Scientist: The antibody Fv covers a patch of helix, strand and loop on an Lrp/AsnC family transcriptional regulator from Thermococcus sp. MV5.

The target is MKAILLIWNVKTTVLEKLPFEGSLAYGEYDFIASLEFHSVAELENLKKSLYKLIGIGNFVIYVVRYSKIQPK

The starting design is VH: QVQLVQSGAEVKKPGSSVKVSCKAFGGTFELYSFSWVRQAPGQGLEWMGRIYVVLDFTNYAQKFQGRVTLIADKSTNTAYMELSSLRSEDTAVYYCAGEDHRTKVRGFNIWGQGTMVTVSS VL: DIQMTQSPSSLSASVGDRVTITCRASQGSPYGLAWYQQKPEKAPKSLIYAASNLQSGVPSRFSGSGSGTDFTLTISSLQPEDFATYYCQQLTFSSATFGGGTKVEIK

Predicted starting complex, target first:
């Protein structure tokens, strides 16, 4: 299960401690990363951890879902 | 440079629990993740789980989900692994291994010396 | 969990031989694949990170290659100290699965 993490309004000194493969960004978001999970429960636990560290209103996680690939 | 020192060998009865410690010396403990890896006699390496210290967030291998608990104590720079409901097949050497997230170099670069846990009736 | 298929499980070789060990992961990862060397009664030692990058202090006769799901560790000219067991490992944010290992023995 893949996901995209978006973070905003968080100091660079905090973002640099995060163990995610991601990039600092200009625009609406300060940090963008890709994540992989084994389950929804793991995703929910990560959300709880991020809430404690950076606050509930400062991140969002989008789960990447695949639809059927259309024929050429 | 980080060094990892683990607690001593343990002999346990089936059905009990074991808690192995892994104390880190040097480095910045918060910037590490710590994994626990076991190796039964004559067998390969088996990853059990990882704790990301800054996040206080754990991942467990499916095989160990529900029996293993990982803890990181920033006040003592010590990681712990607790394995419950022990069976004879849990007899193994248990390693802690560290990964420094400040660098983009991935991999378990720092290992503890290992802790032998023997489960016998 | 990621499934790792490492082959062969063992091999016999002579000093000076070129040795090749392969690893297949059930899925790829942005963290990449690592290789470890383990000698009896010792903790594993990291050799390669991100499929092809040598860890500091590892001899240049070791090399890694591959991408996606298929990976290779090569020892270009086997030395006496290289007789050991080798493990691949696929790293993700949520897992760190090891392959089954390859024991390299003296022929």

Numbering runs sequentially along each chain. What does that surface offer?

Colleague: Target P19, F20, L46 and L53 offer nonpolar surface, bordered by K17, E21, E36, H38 and E42. All structures and binding outcomes here are computed, not measured.

Scientist: Does the first trial, heavy-chain L55T/D56S/R106N with light-chain T92I, disrupt association?

Colleague: Yes, severely, in the prediction. Heavy-chain L55 in CDR-H2 covers target P19 and F20, while R106 in CDR-H3 forms a salt bridge with target E21. Threonine offers less nonpolar surface and asparagine no charge, so either could matter.

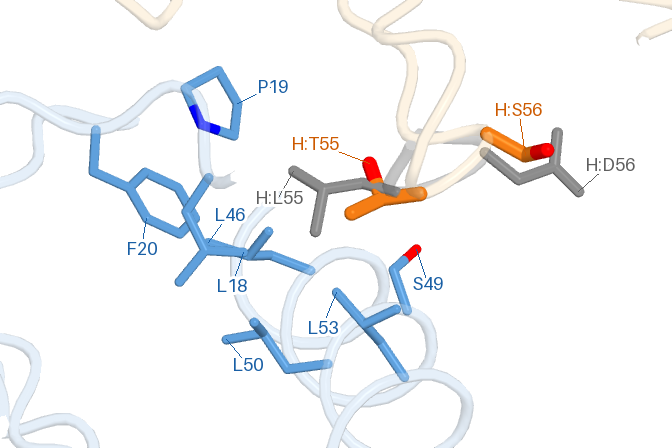
Heavy-chain L55T/D56S overlaid on the earlier pose near target P19, F20 and S49, with old side chains gray, new ones orange and target residues blue. These views use one predicted model apiece and draw its polar contacts as dashes; the description keeps to bonds found in a majority of the models.

Scientist: Is heavy-chain V54I/R106Y with light-chain P30G/Y31K an upgrade or a downgrade?

Colleague: Neither, by prediction. Isoleucine keeps valine's contacts with target K17 and L53, and tyrosine hydrogen-bonds to target E21, suggesting the salt bridge is replaceable. The starting design remains the current lead.

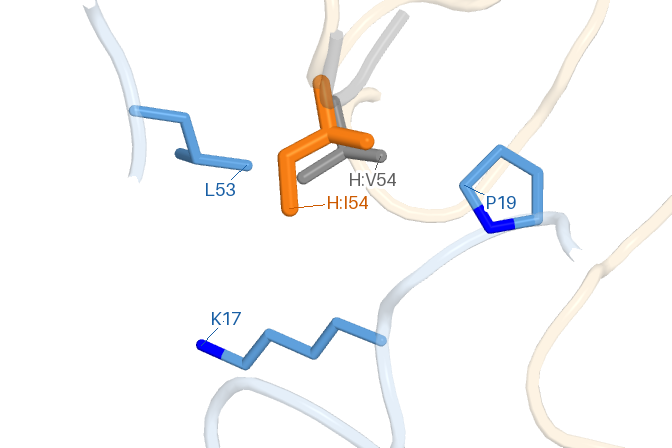
Heavy-chain V54I beside target K17, P19 and L53.

Scientist: Is heavy-chain E30Y/F57V with light-chain F93K tolerated?

Colleague: No, predicted affinity falls sharply. Heavy-chain F57 and light-chain F93, in CDR-L3, both lean on target L46. Shrinking one and charging the other plausibly spoils that nonpolar contact, though no reliable pose emerges to show it.

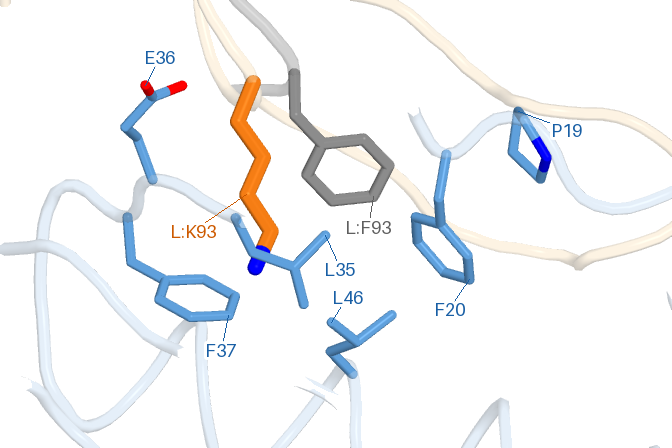
Light-chain F93K overlaid on the earlier pose near target F20 and L46.

Scientist: How does heavy-chain V54S fare against the current lead?

Colleague: It is predicted to fare worse, with its placement uncertain. Valine lies against target K17 and L53, and a small, polar serine probably cannot replace that hydrocarbon contact.

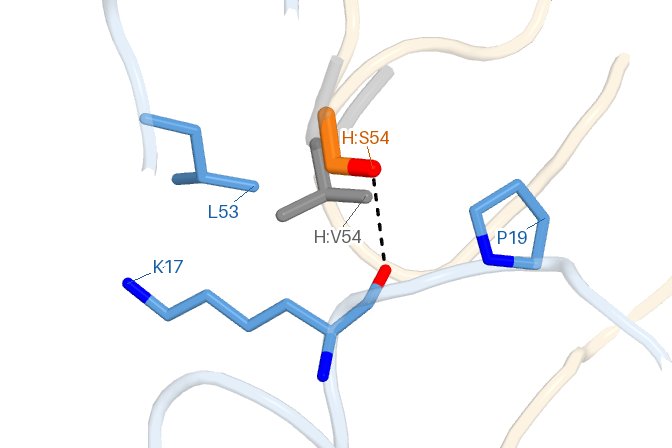
Heavy-chain V54S beside target K17, P19 and L53.

Scientist: Should heavy-chain K104Y with light-chain P30Y/S94K count as a downgrade?

Colleague: Yes, a large predicted one. The first two positions only graze the target, but light-chain S94 in CDR-L3 hydrogen-bonds to target H38 and the E36 backbone. A long lysine may not fit there.

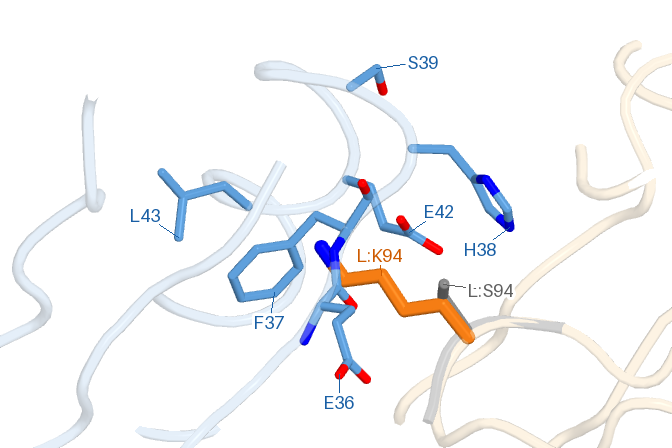
Light-chain S94K overlaid on the earlier pose near target E36, H38 and E42.

Scientist: Does heavy-chain Y52W with light-chain F93W/S94N disrupt association?

Colleague: Yes, the predicted disruption is severe. Heavy-chain Y52 rests on target P19, and light-chain F93 on target F20 and L46. Tryptophans could crowd both sites, while asparagine could disturb serine's hydrogen bonds.

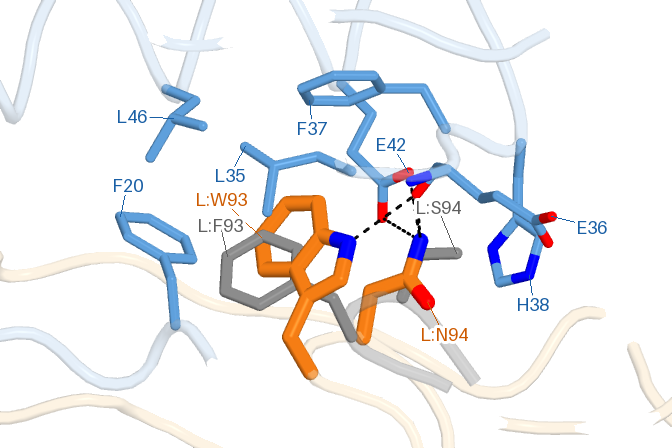
Light-chain F93W/S94N beside target F20, H38 and L46.

Scientist: Is light-chain Y31L an upgrade or a downgrade?

Colleague: A sideways move in the model, and not kept. This CDR-L1 tyrosine touches target E21 whereas leucine makes no lasting contact, so the ring seems dispensable.

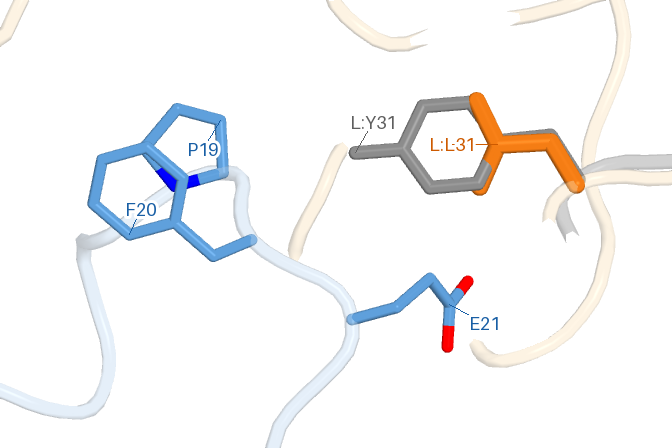
Light-chain Y31L near target P19, F20 and E21.

Scientist: Is light-chain S94K tolerated by itself?

Colleague: No, much of the predicted affinity is lost, and no dependable pose remains. This mutation alone could account for the earlier triple's loss. Serine's short-range bonds to target E36 and H38 apparently leave little room for a long cation.

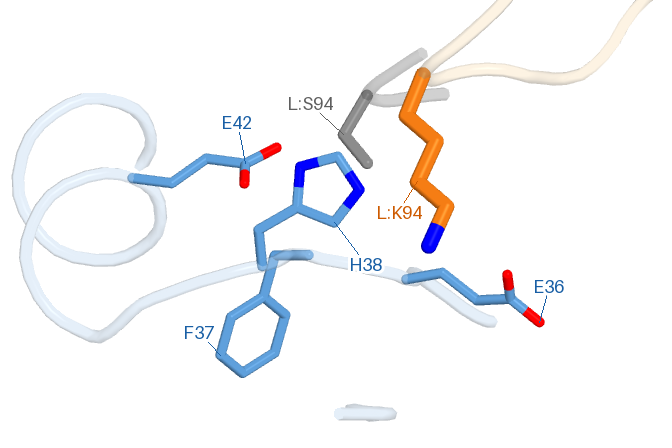
Light-chain S94K beside target E36, H38 and E42.

Scientist: How does heavy-chain Y52V/K104F with light-chain P30R/Y31K fare?

Colleague: Far worse, by prediction. Light-chain Y31K has already appeared in a neutral variant. Losing the heavy-chain Y52 ring against target P19 is a likelier cause, since aromatic rings stack well on proline, but it is not isolated.

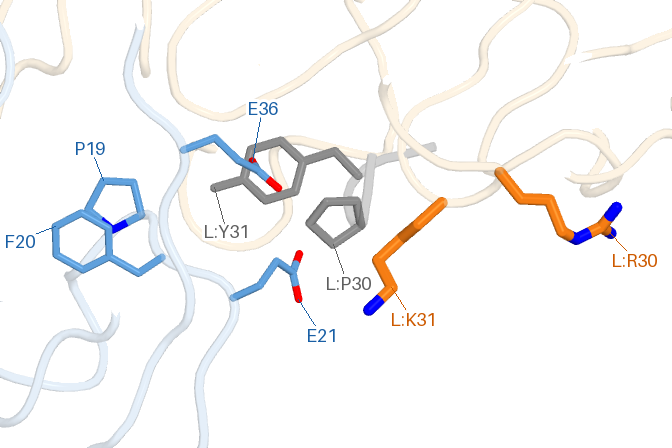
Light-chain P30R/Y31K overlaid on the earlier pose near target E21 and E36.

Scientist: Would heavy-chain Y52M/D56I with light-chain Y31M be a downgrade?

Colleague: Yes, a steep one in the model. Flexible methionine may replace the ring on target P19 poorly. However, heavy-chain D56, which skims target S49, also loses its charge, so the cause stays open.

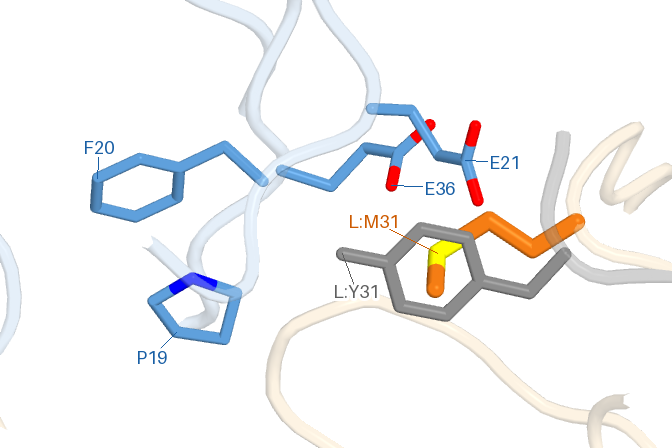
Light-chain Y31M overlaid on the earlier pose near target F20 and E21.

Scientist: Does heavy-chain T58A with light-chain Y31K/T92H disrupt association?

Colleague: No, predicted association improves, making this the current lead. In CDR-L3, threonine only brushes target E36, whereas the larger histidine lies against E36, F37 and H38. Light-chain S94 and S95 gain hydrogen bonds to target E42 and H38, respectively. The other mutated positions make little or no contact, so histidine is the plausible, unproven contributor.

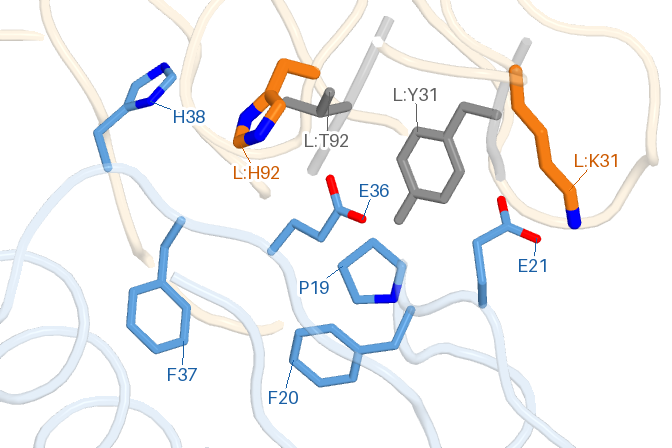
Light-chain Y31K/T92H beside target E21, E36, F37 and H38.

Scientist: Is heavy-chain F57L an upgrade or a downgrade?

Colleague: Neither is predicted, so the current lead stands. Leucine keeps contact with target N45 and L46 but not S49, and heavy-chain N59 loses its hydrogen bond to target E42. An aromatic ring appears unnecessary against this helix.

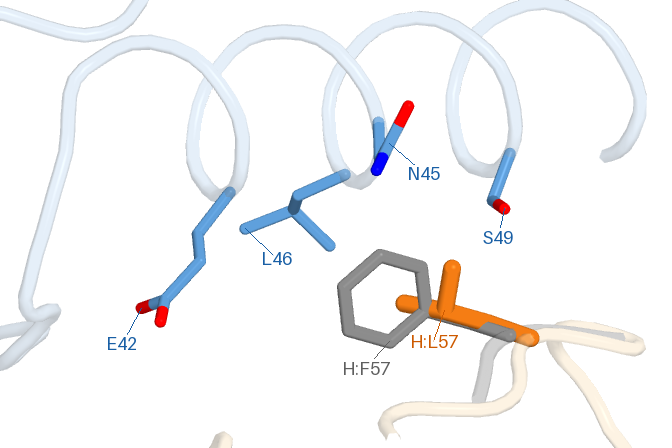
Heavy-chain F57L beside target N45, L46 and S49.

Scientist: Is heavy-chain L31E/V54W/L55Q/R106N tolerated?

Colleague: No, modelled affinity drops steeply. Heavy-chain L31, V54 and L55 together cover target K17, P19, F20 and L53. Making the leucines polar and the valine bulky probably breaks that fit.

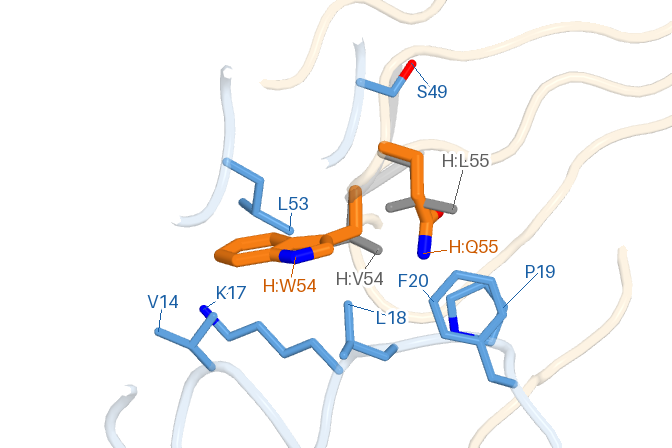
Heavy-chain V54W/L55Q overlaid on the earlier pose near target K17, P19 and L53.

Scientist: How does heavy-chain V54I/F57L with light-chain S29N/S94D fare?

Colleague: Better in the prediction, and it becomes the current lead. Light-chain D94 hydrogen-bonds to target H38 and the H38 and S39 backbone, a good setting for a short carboxylate. Light-chain N29 newly reaches target E36, and light-chain F93 gains a backbone hydrogen bond to it. Both heavy-chain mutations appeared in neutral variants, which points toward the light chain without proving it.

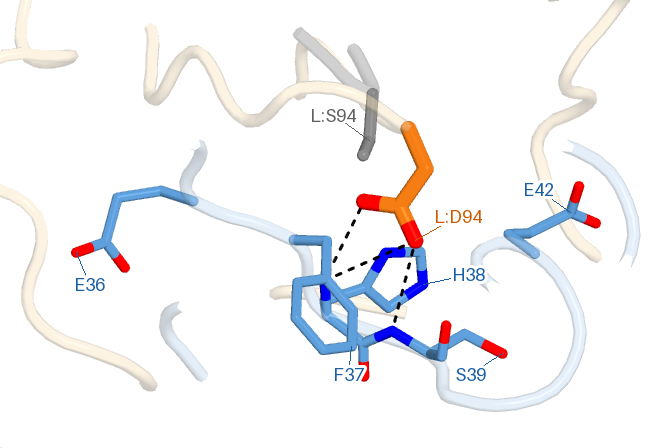
Light-chain S94D beside target F37, H38, S39 and E42.

Scientist: Should heavy-chain G107V count as a downgrade?

Colleague: No, it is a predicted upgrade and becomes the current lead. Neither residue at this CDR-H3 position steadily touches the target, so direct contact cannot explain it. Valine may stiffen the loop. Elsewhere, heavy-chain I54 shifts from target P19 to L53, and heavy-chain L55 reaches target L46.

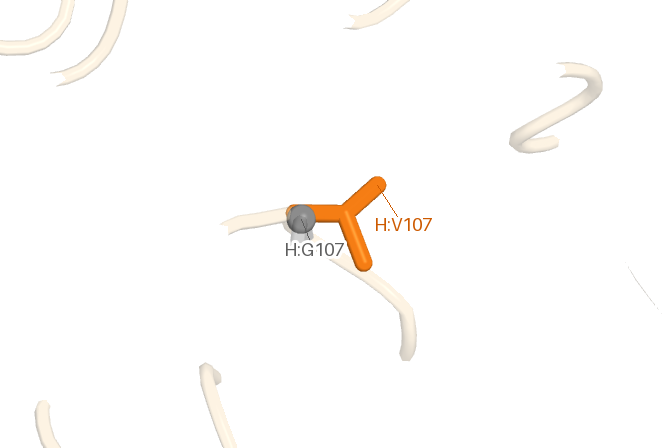
Heavy-chain G107V, with no target residue close enough to draw.

Scientist: Does heavy-chain L55S/H101W with light-chain D94V disrupt association?

Colleague: Yes, the model indicates major disruption. Valine cannot make aspartate's side-chain hydrogen bonds, serine offers little to target P19 and L46, and tryptophan may crowd P19 where heavy-chain H101 sits. Any of these could be responsible.

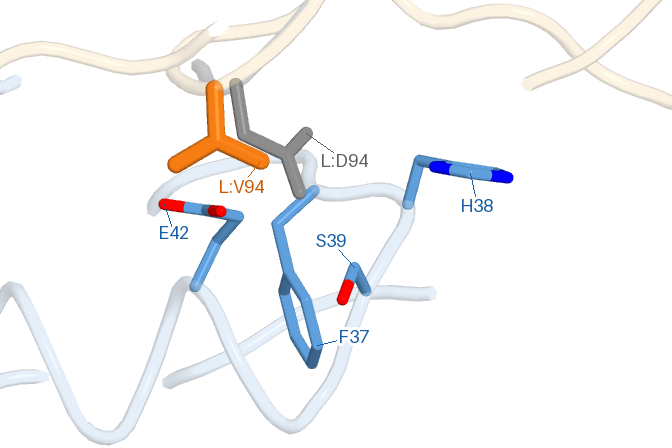
Light-chain D94V overlaid on the earlier pose near target H38, S39 and E42.

Scientist: Is heavy-chain L55H/D56T/H101F with light-chain F93I an upgrade or a downgrade?

Colleague: A large predicted downgrade, without a trustworthy pose. Light-chain F93 spans target F20, L35 and L46, which isoleucine may not manage, and histidine makes heavy-chain 55 more polar. Neither effect is isolated.

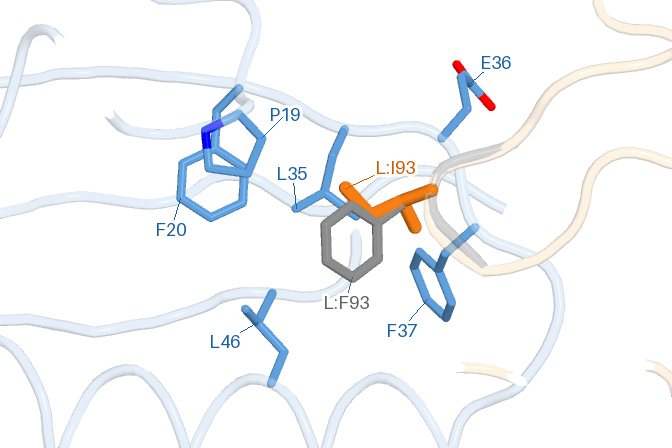
Light-chain F93I overlaid on the earlier pose near target F20, L35 and L46.

Scientist: Which design is best overall?

Colleague: The one carrying heavy-chain V54I/F57L/T58A/G107V and light-chain S29N/Y31K/T92H/S94D. It is predicted to bind far better than the start, with moderate confidence in the interface.

Its sequence is VH: QVQLVQSGAEVKKPGSSVKVSCKAFGGTFELYSFSWVRQAPGQGLEWMGRIYVILDLANYAQKFQGRVTLIADKSTNTAYMELSSLRSEDTAVYYCAGEDHRTKVRVFNIWGQGTMVTVSS VL: DIQMTQSPSSLSASVGDRVTITCRASQGNPKGLAWYQQKPEKAPKSLIYAASNLQSGVPSRFSGSGSGTDFTLTISSLQPEDFATYYCQQLHFDSATFGGGTKVEIK

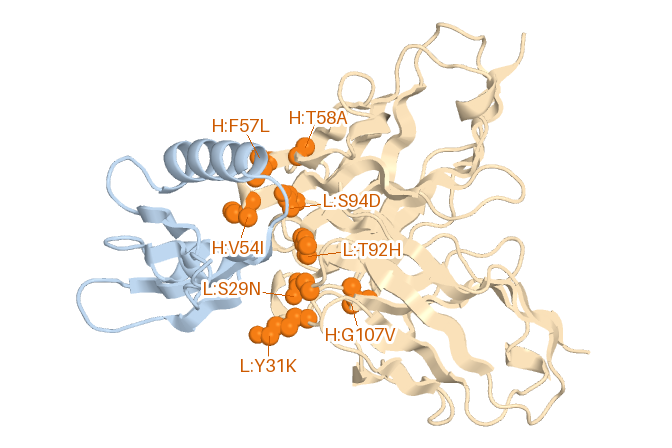
The final complex, with the target pale blue, the binder pale orange and side chains that differ from the start as orange spheres.

Scientist: What does this target want from a binder?

Colleague: The predictions favor nonpolar cover for target P19, F20, L46 and L53: valine or isoleucine at heavy-chain 54, leucine at 55, leucine or phenylalanine at 57, tyrosine at 52, and phenylalanine at light-chain 93. Along target E36 to S39, they favor a short hydrogen-bonding aspartate or serine at light-chain 94, with histidine at 92. Valine at heavy-chain 107 seems to help indirectly. At the rim, heavy-chain E30 and light-chain K31 end up in salt bridges with target K17 and E21, though contacts with E21 look replaceable.

The clearest things to avoid are lysine at light-chain 94 and serine at heavy-chain 54. Every variant altering heavy-chain 52, 55 or 101, or light-chain 93, also does far worse in the predictions, but always alongside other mutations, so those warnings are less certain.